The target was an archaeal NrdH-redoxin.

Target sequence: MKILLYASPSDPWSDKAAKWLKKNKVEFEYLDVMDNHKLWIEVISKSNQLSTPVFDIDGKILVGFDEAQLSAVLT

Starting antibody Fv, with heavy (HC) and light (LC) chains each numbered sequentially: VH: QVQLLQSGAELVRPGASVTLSCKASGYDIAKHFMHWVKQTPVRGLDWIGAFVQEEDFTASNQKVKGRAILTADKSSSTAYMELRSLTSEDSAVYYCTRGFLDFESAVWGTGTTVTVSS VL: DVLMTQTPLSLPVSLGGQASISCRSSQSVLFTPGASLLEWYLQKPGQSPKLLIYKASNRASGVPDRFSGSGSGTDFTLKISRVETEDLGVYYCFQNKILPFTFGGGTKLEIK

Structure prediction before any mutation:
Amino acid sequence: MKILLYASPSDPWSDKAAKWLKKNKVEFEYLDVMDNHKLWIEVISKSNQLSTPVFDIDGKILVGFDEAQLSAVLT
Amino acid sequence: QVQLLQSGAELVRPGASVTLSCKASGYDIAKHFMHWVKQTPVRGLDWIGAFVQEEDFTASNQKVKGRAILTADKSSSTAYMELRSLTSEDSAVYYCTRGFLDFESAVWGTGTTVTVSS
Amino acid sequence: DVLMTQTPLSLPVSLGGQASISCRSSQSVLFTPGASLLEWYLQKPGQSPKLLIYKASNRASGVPDRFSGSGSGTDFTLKISRVETEDLGVYYCFQNKILPFTFGGGTKLEIK
Repeated sequence: MKILLYASPSDPWSDKAAKWLKKNKVEFEYLDVMDNHKLWIEVISKSNQLSTPVFDIDGKILVGFDEAQLSAVLT
Repeated sequence: QVQLLQSGAELVRPGASVTLSCKASGYDIAKHFMHWVKQTPVRGLDWIGAFVQEEDFTASNQKVKGRAILTADKSSSTAYMELRSLTSEDSAVYYCTRGFLDFESAVWGTGTTVTVSS
Repeated sequence: DVLMTQTPLSLPVSLGGQASISCRSSQSVLFTPGASLLEWYLQKPGQSPKLLIYKASNRASGVPDRFSGSGSGTDFTLKISRVETEDLGVYYCFQNKILPFTFGGGTKLEIK
């Protein structure tokens, strides 16, 4: 399972998302979109908007941090 | 220095198609969004869509209802918008632009006037 | 679609005076705290639009400090101090957070 987290360090919801993944011992790649044009383009491409956090879980795109939705996908 | 040079004025008939070109210099057009914007006196500026070649990503405004086809040719450093099934409501000045993101200076093309008349 | 509402539609000012233009979005364009994806453009007569402000408050390269942007989320303001003749034209706000990206209707700045 490949998990990408498109995030911003200054976004409280990105922080909550990253902490939740760590607490649940989920391996993921943290992608900081604030200073990387390529990552901004990827977020628009995958989610049709600029937003953080955005999850890419084996190609499935989740916009925003919703614990119930995220748990359902990971289990 | 980044510049966007657009093709000359177009006079076309209703129902036809037109292809507008936007020649870029000073950067790699494949790595960046190229936006197209329509301008009329009544409605002002309307965003048409954007294309990024490296990501093979296109977004279009529903107002054009899939009639706009956005492409780019990296070897000629030229972006294109084909607008199909023209009506008089498509008579406008069309701009290409790079620069809705804060990572790069905004650069706008010179504009192309399209007149749709019988 | 995010509706961008500008006021006023026409703004007469004296040379050397101050102008203030409002832009309101129908949805929040806040990306992160301190970064709303809201831009201001000036189009002078016969010219292409030119970027003045990005992320609500950041001046683009070469833009004088008499232009200032403020606001966050849904309510934004462009202020122009010491208005000069080269400032005349139509000002547009633009959101680039939510597709389709959308412009405001424009505010014409003119000398009274």

All structures and changes in binding described here came from computation, not from experiment.

## Mutant 1

HC E55W + HC F103S + LC N96W reduced predicted binding relative to the starting design, which remained the reference. Originally, HC Glu55 (CDR-H2) lay against target Ile41 and HC Phe103 (CDR-H3) against Trp40, while LC Asn96 (CDR-L3) had no stable partner. The mutant could not be placed reliably on the target, so the cause remained uncertain.

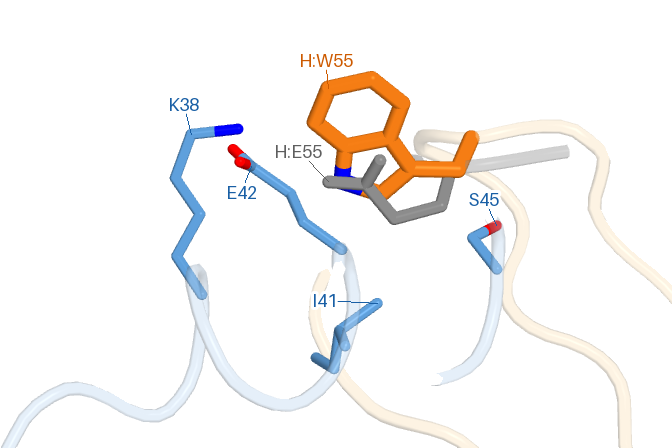
HC E55W overlaid on the reference pose near target Lys38, Ile41, Glu42 and Ser45, with the old side chain gray, the new one orange and target residues blue. These views use one predicted model apiece and draw its polar contacts as dashes; the text follows the consensus of the predictions, so the two can differ.

## Mutant 2

With HC E55Y + LC L37F + LC N96L, predicted binding improved, and this became the reference. HC Glu55 had sat near the like-charged target Glu42; tyrosine hydrogen-bonded to it instead and lay against Ile41, Glu42 and Ser45. In CDR-L1, Phe37 added target Trp40 to the existing Leu50 contact. LC Leu96 only grazed Leu50, which LC Phe31 ceased to contact. Relieved repulsion and wider hydrophobic coverage were both plausible contributors.

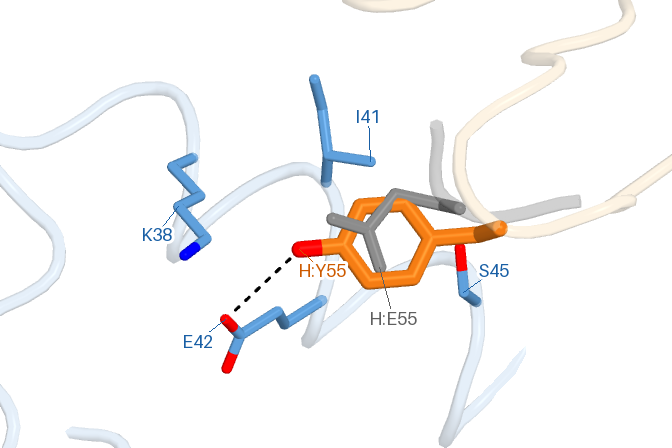
HC E55Y beside target Lys38, Ile41, Glu42 and Ser45.

## Mutant 3

HC V52Y alone greatly improved predicted binding and was carried forward. Valine at this CDR-H2 position had contacted only target Ile41, whereas tyrosine also rested against His37 and hydrogen-bonded to it. The pose shifted: HC Asp102 bonded to His37, HC Phe57 reached Ile41, HC Phe33 left Ile44, and HC Tyr55 exchanged Glu42 for Lys38. A long aromatic side chain with a polar tip apparently suited this partly polar helical surface.

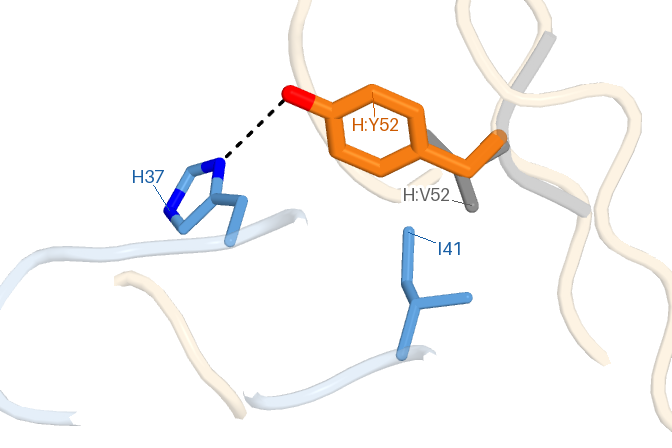
HC V52Y with target His37 and Ile41, the old binder overlaid on the new pose.

## Mutant 4

HC K31R + HC Y55L + LC P33K sharply reduced predicted binding. Arginine lost the faint contact of HC Lys31 (CDR-H1) with target His37, while HC Leu55 still met Lys38 and Ile41. In CDR-L1, lysine gave up the contact between Pro33 and target Pro12. HC Leu101 also lost its packing with Leu50, and LC Phe31 with Thr52. The combined loss of packing may have been responsible.

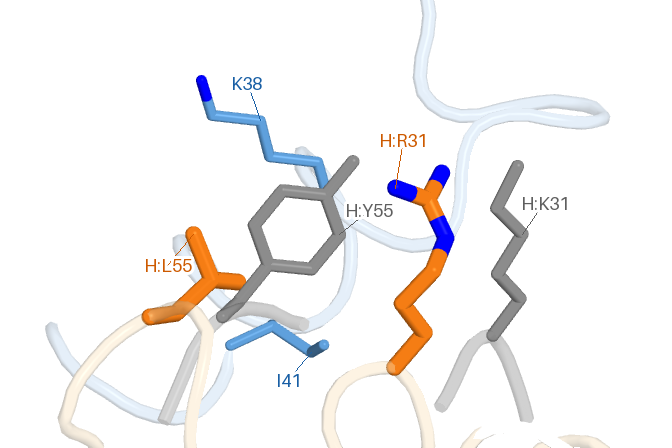
HC Y55L and HC K31R, with target Lys38 and Ile41.

## Mutant 5

For HC F103W + LC F31M + LC K97N, predicted binding was improved, giving a new reference. In CDR-L3, Asn97 kept the backbone-to-backbone hydrogen bond that lysine had made with target Leu50, and added bonds to the Leu50 and Ser51 backbone and the Ser51 side chain. A short amide is well suited to pairing with such a loop. Nearby, the LC Leu30 backbone bonded to Ser51 and LC Phe101 met Ile44, although HC Asp102 lost its bond to His37.

HC Trp103 merely brushed target Asp35, where phenylalanine had by then lacked a stable contact. LC Met31 traded packing with Trp40 and Thr52 for a faint touch on Met34. Asn97 therefore seemed the likeliest contributor, though it was not tested alone.

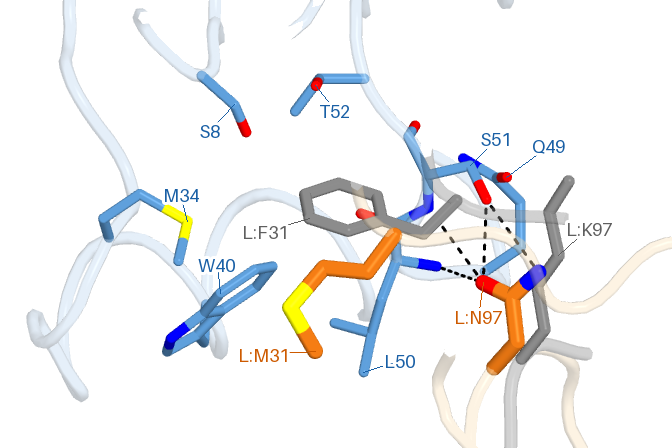
LC K97N and LC F31M among target Met34, Trp40, Gln49, Leu50, Ser51 and Thr52.

## Mutant 6

The single substitution HC L101W reduced predicted binding. Leucine in CDR-H3 had lightly touched target His37 and Leu50, whereas tryptophan lay against Trp40. The new aromatic contact brought no net benefit, and the contacts did not reveal why.

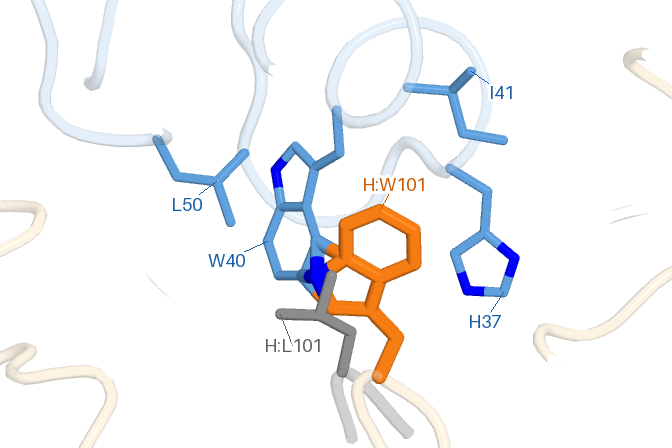
HC L101W amid target His37, Trp40, Ile41 and Leu50.

## Mutant 7

HC L101R + HC D102N + LC L30M left predicted binding greatly reduced. HC Arg101 also turned to target Trp40, and HC Asn102 lost the slight contact of aspartate with His37. LC Met30 preserved the backbone bond to Ser51, but LC Phe101 separated from Ile44. That separation, or a charge beside a hydrophobic surface, may have been costly.

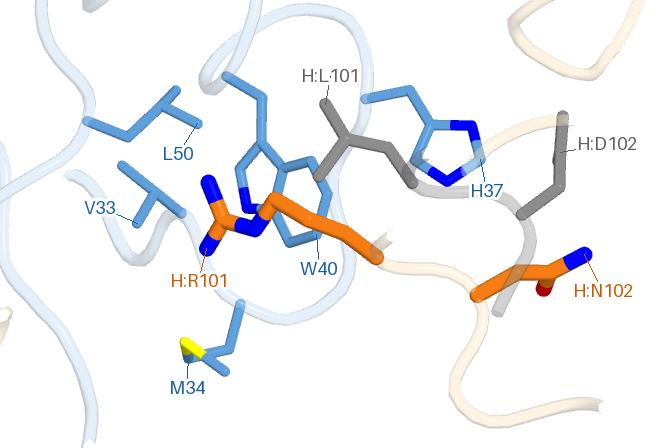
HC L101R and HC D102N near target Met34, His37, Trp40 and Leu50.

## Mutant 8

Under HC H32W + LC N97R + LC F101L, predicted binding was much reduced. HC Trp32 (CDR-H1), like histidine, only skimmed target His37. LC Arg97 lost the hydrogen bonds to Leu50 and Ser51, retaining just a faint touch on Gln49, and LC Leu101 (CDR-L3) grazed Leu50 instead of covering Ile44. The pose moved and LC Leu30 released Ser51, suggesting that the grip on the target loop had mattered.

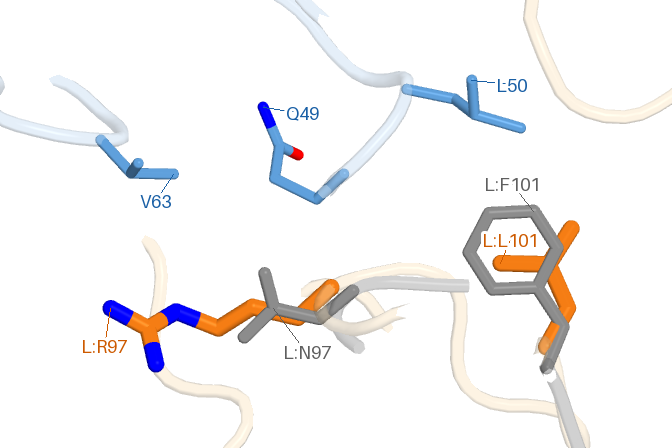
LC N97R and LC F101L near target Gln49, Leu50 and Val63, the old binder overlaid on the new pose.

## Mutant 9

HC F33Y + HC Y55R + LC F37R markedly reduced predicted binding, and the mutant's placement was uncertain. In the reference, HC Phe33 (CDR-H1) covered target His37 and Ile41, HC Tyr55 covered Lys38 and Ile41, and LC Phe37 covered Trp40 and Leu50. Arginine could have been unfavorable near Lys38 or against those hydrophobic residues, but no dependable structure supported either explanation.

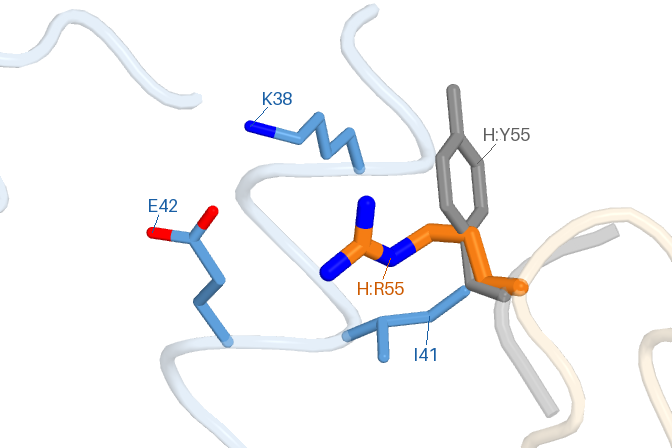
HC Y55R overlaid on the reference pose beside target Lys38, Ile41 and Glu42.

## Mutant 10

LC L99D by itself reduced predicted binding substantially. Aspartate at this CDR-L3 position kept leucine's contacts with target Ile44 and Asn48, including the backbone hydrogen bonds to Asn48, and HC Asp102 regained its bond to His37. Lost contacts thus did not explain the result. More probably, a carboxylate was shielded from water beside Ile44 without a compensating charge.

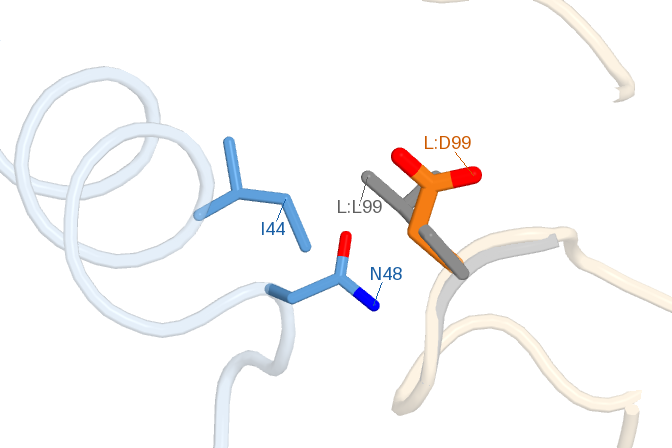
LC L99D beside target Ile44 and Asn48.

## Mutant 11

After LC L30P, predicted binding was strongly reduced. The backbone of this CDR-L1 residue had hydrogen-bonded to target Ser51, whereas proline simply rested against it. The pose changed, LC Asn97 lost bonds to the Leu50 and Ser51 backbone, and LC Pro33 left Pro12. Proline lacks an amide hydrogen and restricts backbone geometry, either of which could have disturbed this network.

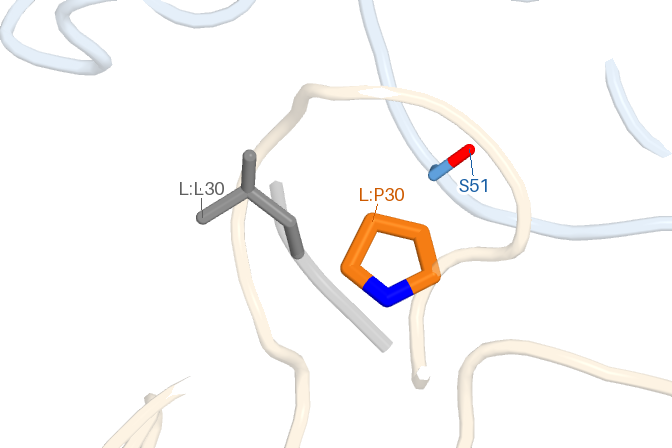
LC L30P and target Ser51, the old binder overlaid on the new pose.

## Mutant 12

HC L101G + LC F37Y + LC L99P produced a large reduction in predicted binding, with no trustworthy pose. Glycine removed a side chain near target His37 and Leu50, tyrosine added a hydroxyl to the ring that had faced Trp40 and Leu50, and proline altered a backbone that had bonded to Asn48. Their separate effects could not be resolved.

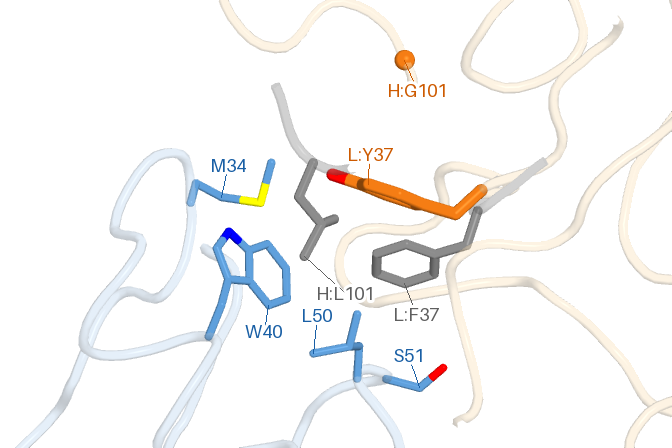
LC F37Y and HC L101G overlaid on the reference pose near target Met34, Trp40, Leu50 and Ser51.

## Mutant 13

HC L101I + LC L96N + LC F101L reduced predicted binding considerably. HC Ile101 contacted target Trp40, LC Asn96 grazed Leu50 as leucine had, and LC Leu101 again failed to cover Ile44. In the altered pose HC Phe33 reached Ile44, but LC Leu30, Pro33 and Phe37 lost their hold on Ser51, Pro12 and Leu50, respectively. Mutant 8 had also shifted and lost the Ser51 bond, hinting that LC Phe101 helped position the light chain.

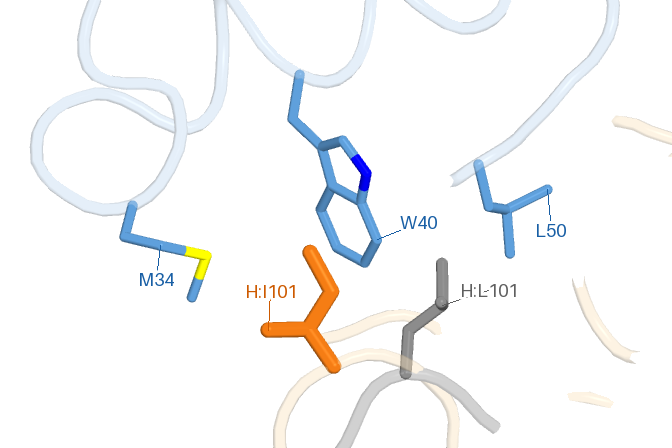
HC L101I near target Met34, Trp40 and Leu50, the old binder overlaid on the new pose.

## Mutant 14

With HC F57Y + HC L101F + LC I98P, predicted binding was greatly reduced. HC Tyr57 (CDR-H2) kept target Ile44 but exchanged Ile41 for Ser45, and LC Pro98 (CDR-L3) lost isoleucine's contact with Gln49. HC Phe101 spread across Trp40, Ile44 and Leu50, while LC Met31 gained Trp40 and LC Phe101 gained Leu50. This packing apparently did not offset the lost hydrogen bonds from HC Tyr52 to His37 and between the LC Asn97 and Leu50 backbones, or the loss of the Pro12 contact.

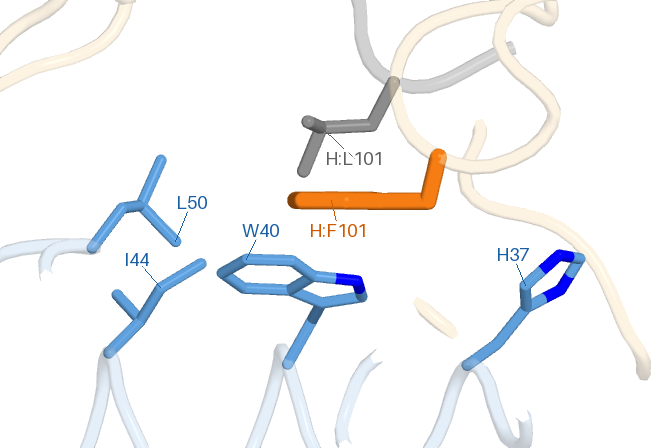
HC L101F among target His37, Trp40, Ile44 and Leu50.

## Mutant 15

LC M31F + LC T32N + LC F37W, all in CDR-L1, reduced predicted binding. Phe31 lay against target Trp40, Ser51 and Thr52 instead of brushing Met34. Asn32 settled on Asp11, which threonine had only skimmed, and Trp37 retained Trp40 and Leu50. However, LC Ile98 lost Gln49 and LC Phe101 lost Ile44, so the bulkier CDR-L1 may have displaced CDR-L3.

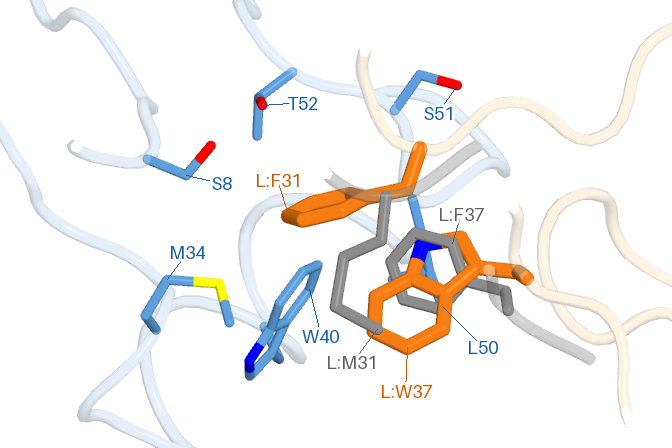
LC M31F and LC F37W near target Met34, Trp40, Leu50, Ser51 and Thr52.

## Mutant 16

For LC P33A + LC I98M + LC F101W, predicted binding was reduced. LC Ala33 replaced packing against target Pro12 with a backbone hydrogen bond to Ser10. LC Met98 touched Asn48 and Gln49 only lightly, and LC Trp101 kept Ile44. HC Asp102 bonded to His37 and LC Met31 closed on Met34, but LC Leu99 no longer packed against Asn48. The looser fit at Asn48 and Gln49 perhaps outweighed these gains.

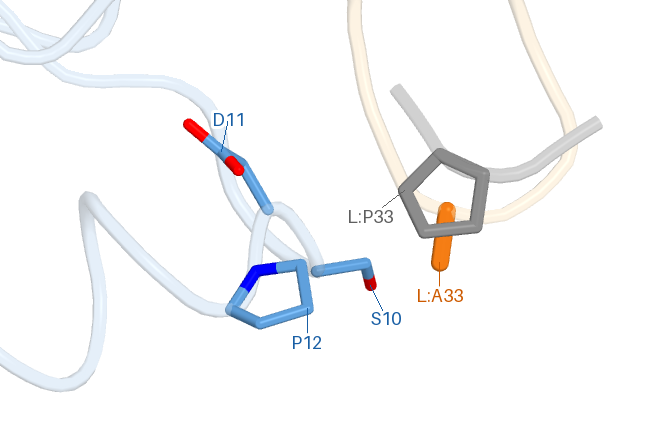
LC P33A beside target Ser10, Asp11 and Pro12.

## Final design and target preferences

Mutant 5 was the best design overall, carrying HC V52Y + HC E55Y + HC F103W + LC F31M + LC L37F + LC N96L + LC K97N. Its predicted binding was greatly improved over the start, and its interface was modelled with confidence.

Final sequence: VH: QVQLLQSGAELVRPGASVTLSCKASGYDIAKHFMHWVKQTPVRGLDWIGAFYQEYDFTASNQKVKGRAILTADKSSSTAYMELRSLTSEDSAVYYCTRGFLDWESAVWGTGTTVTVSS VL: DVLMTQTPLSLPVSLGGQASISCRSSQSVLMTPGASFLEWYLQKPGQSPKLLIYKASNRASGVPDRFSGSGSGTDFTLKISRVETEDLGVYYCFQLNILPFTFGGGTKLEIK

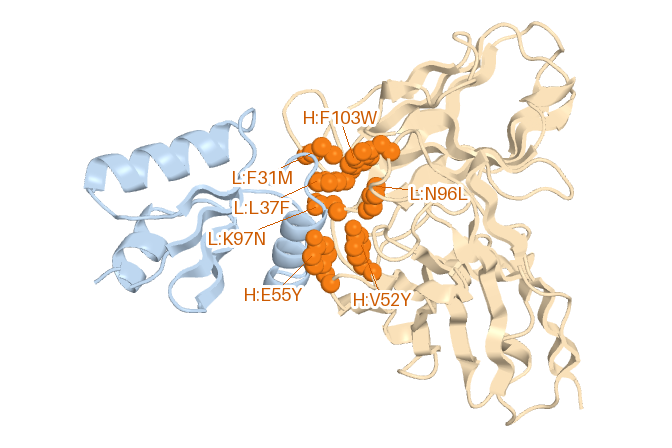
The final complex, with the target pale blue, the binder pale orange and side chains that differ from the start as orange spheres.

Against the target helix bearing His37, Lys38, Ile41 and Ile44, the predictions favored aromatic residues: HC Phe33, Tyr52, Tyr55 and Phe57. Tyr52, combining packing with a hydrogen bond to His37, was the only substitution shown to help on its own. Hydrophobic cover was completed by LC Phe37 on Trp40 and Leu50, LC Leu99 and Phe101 on Ile44, and LC Pro33 on Pro12.

Along the target loop from Asn48 to Ser51, the predictions favored hydrogen bonding through a short amide at LC Asn97 and the backbones of LC Leu30 and Leu99, with LC Ile98 against Gln49. They disfavored aspartate at LC 99, proline at LC 30 and tryptophan at HC 101, each tested alone. Other replacements of HC Leu101 or LC Phe101 also fared poorly, though only in combination. Overall, extra packing was not favored when it came at the expense of the contacts along this loop.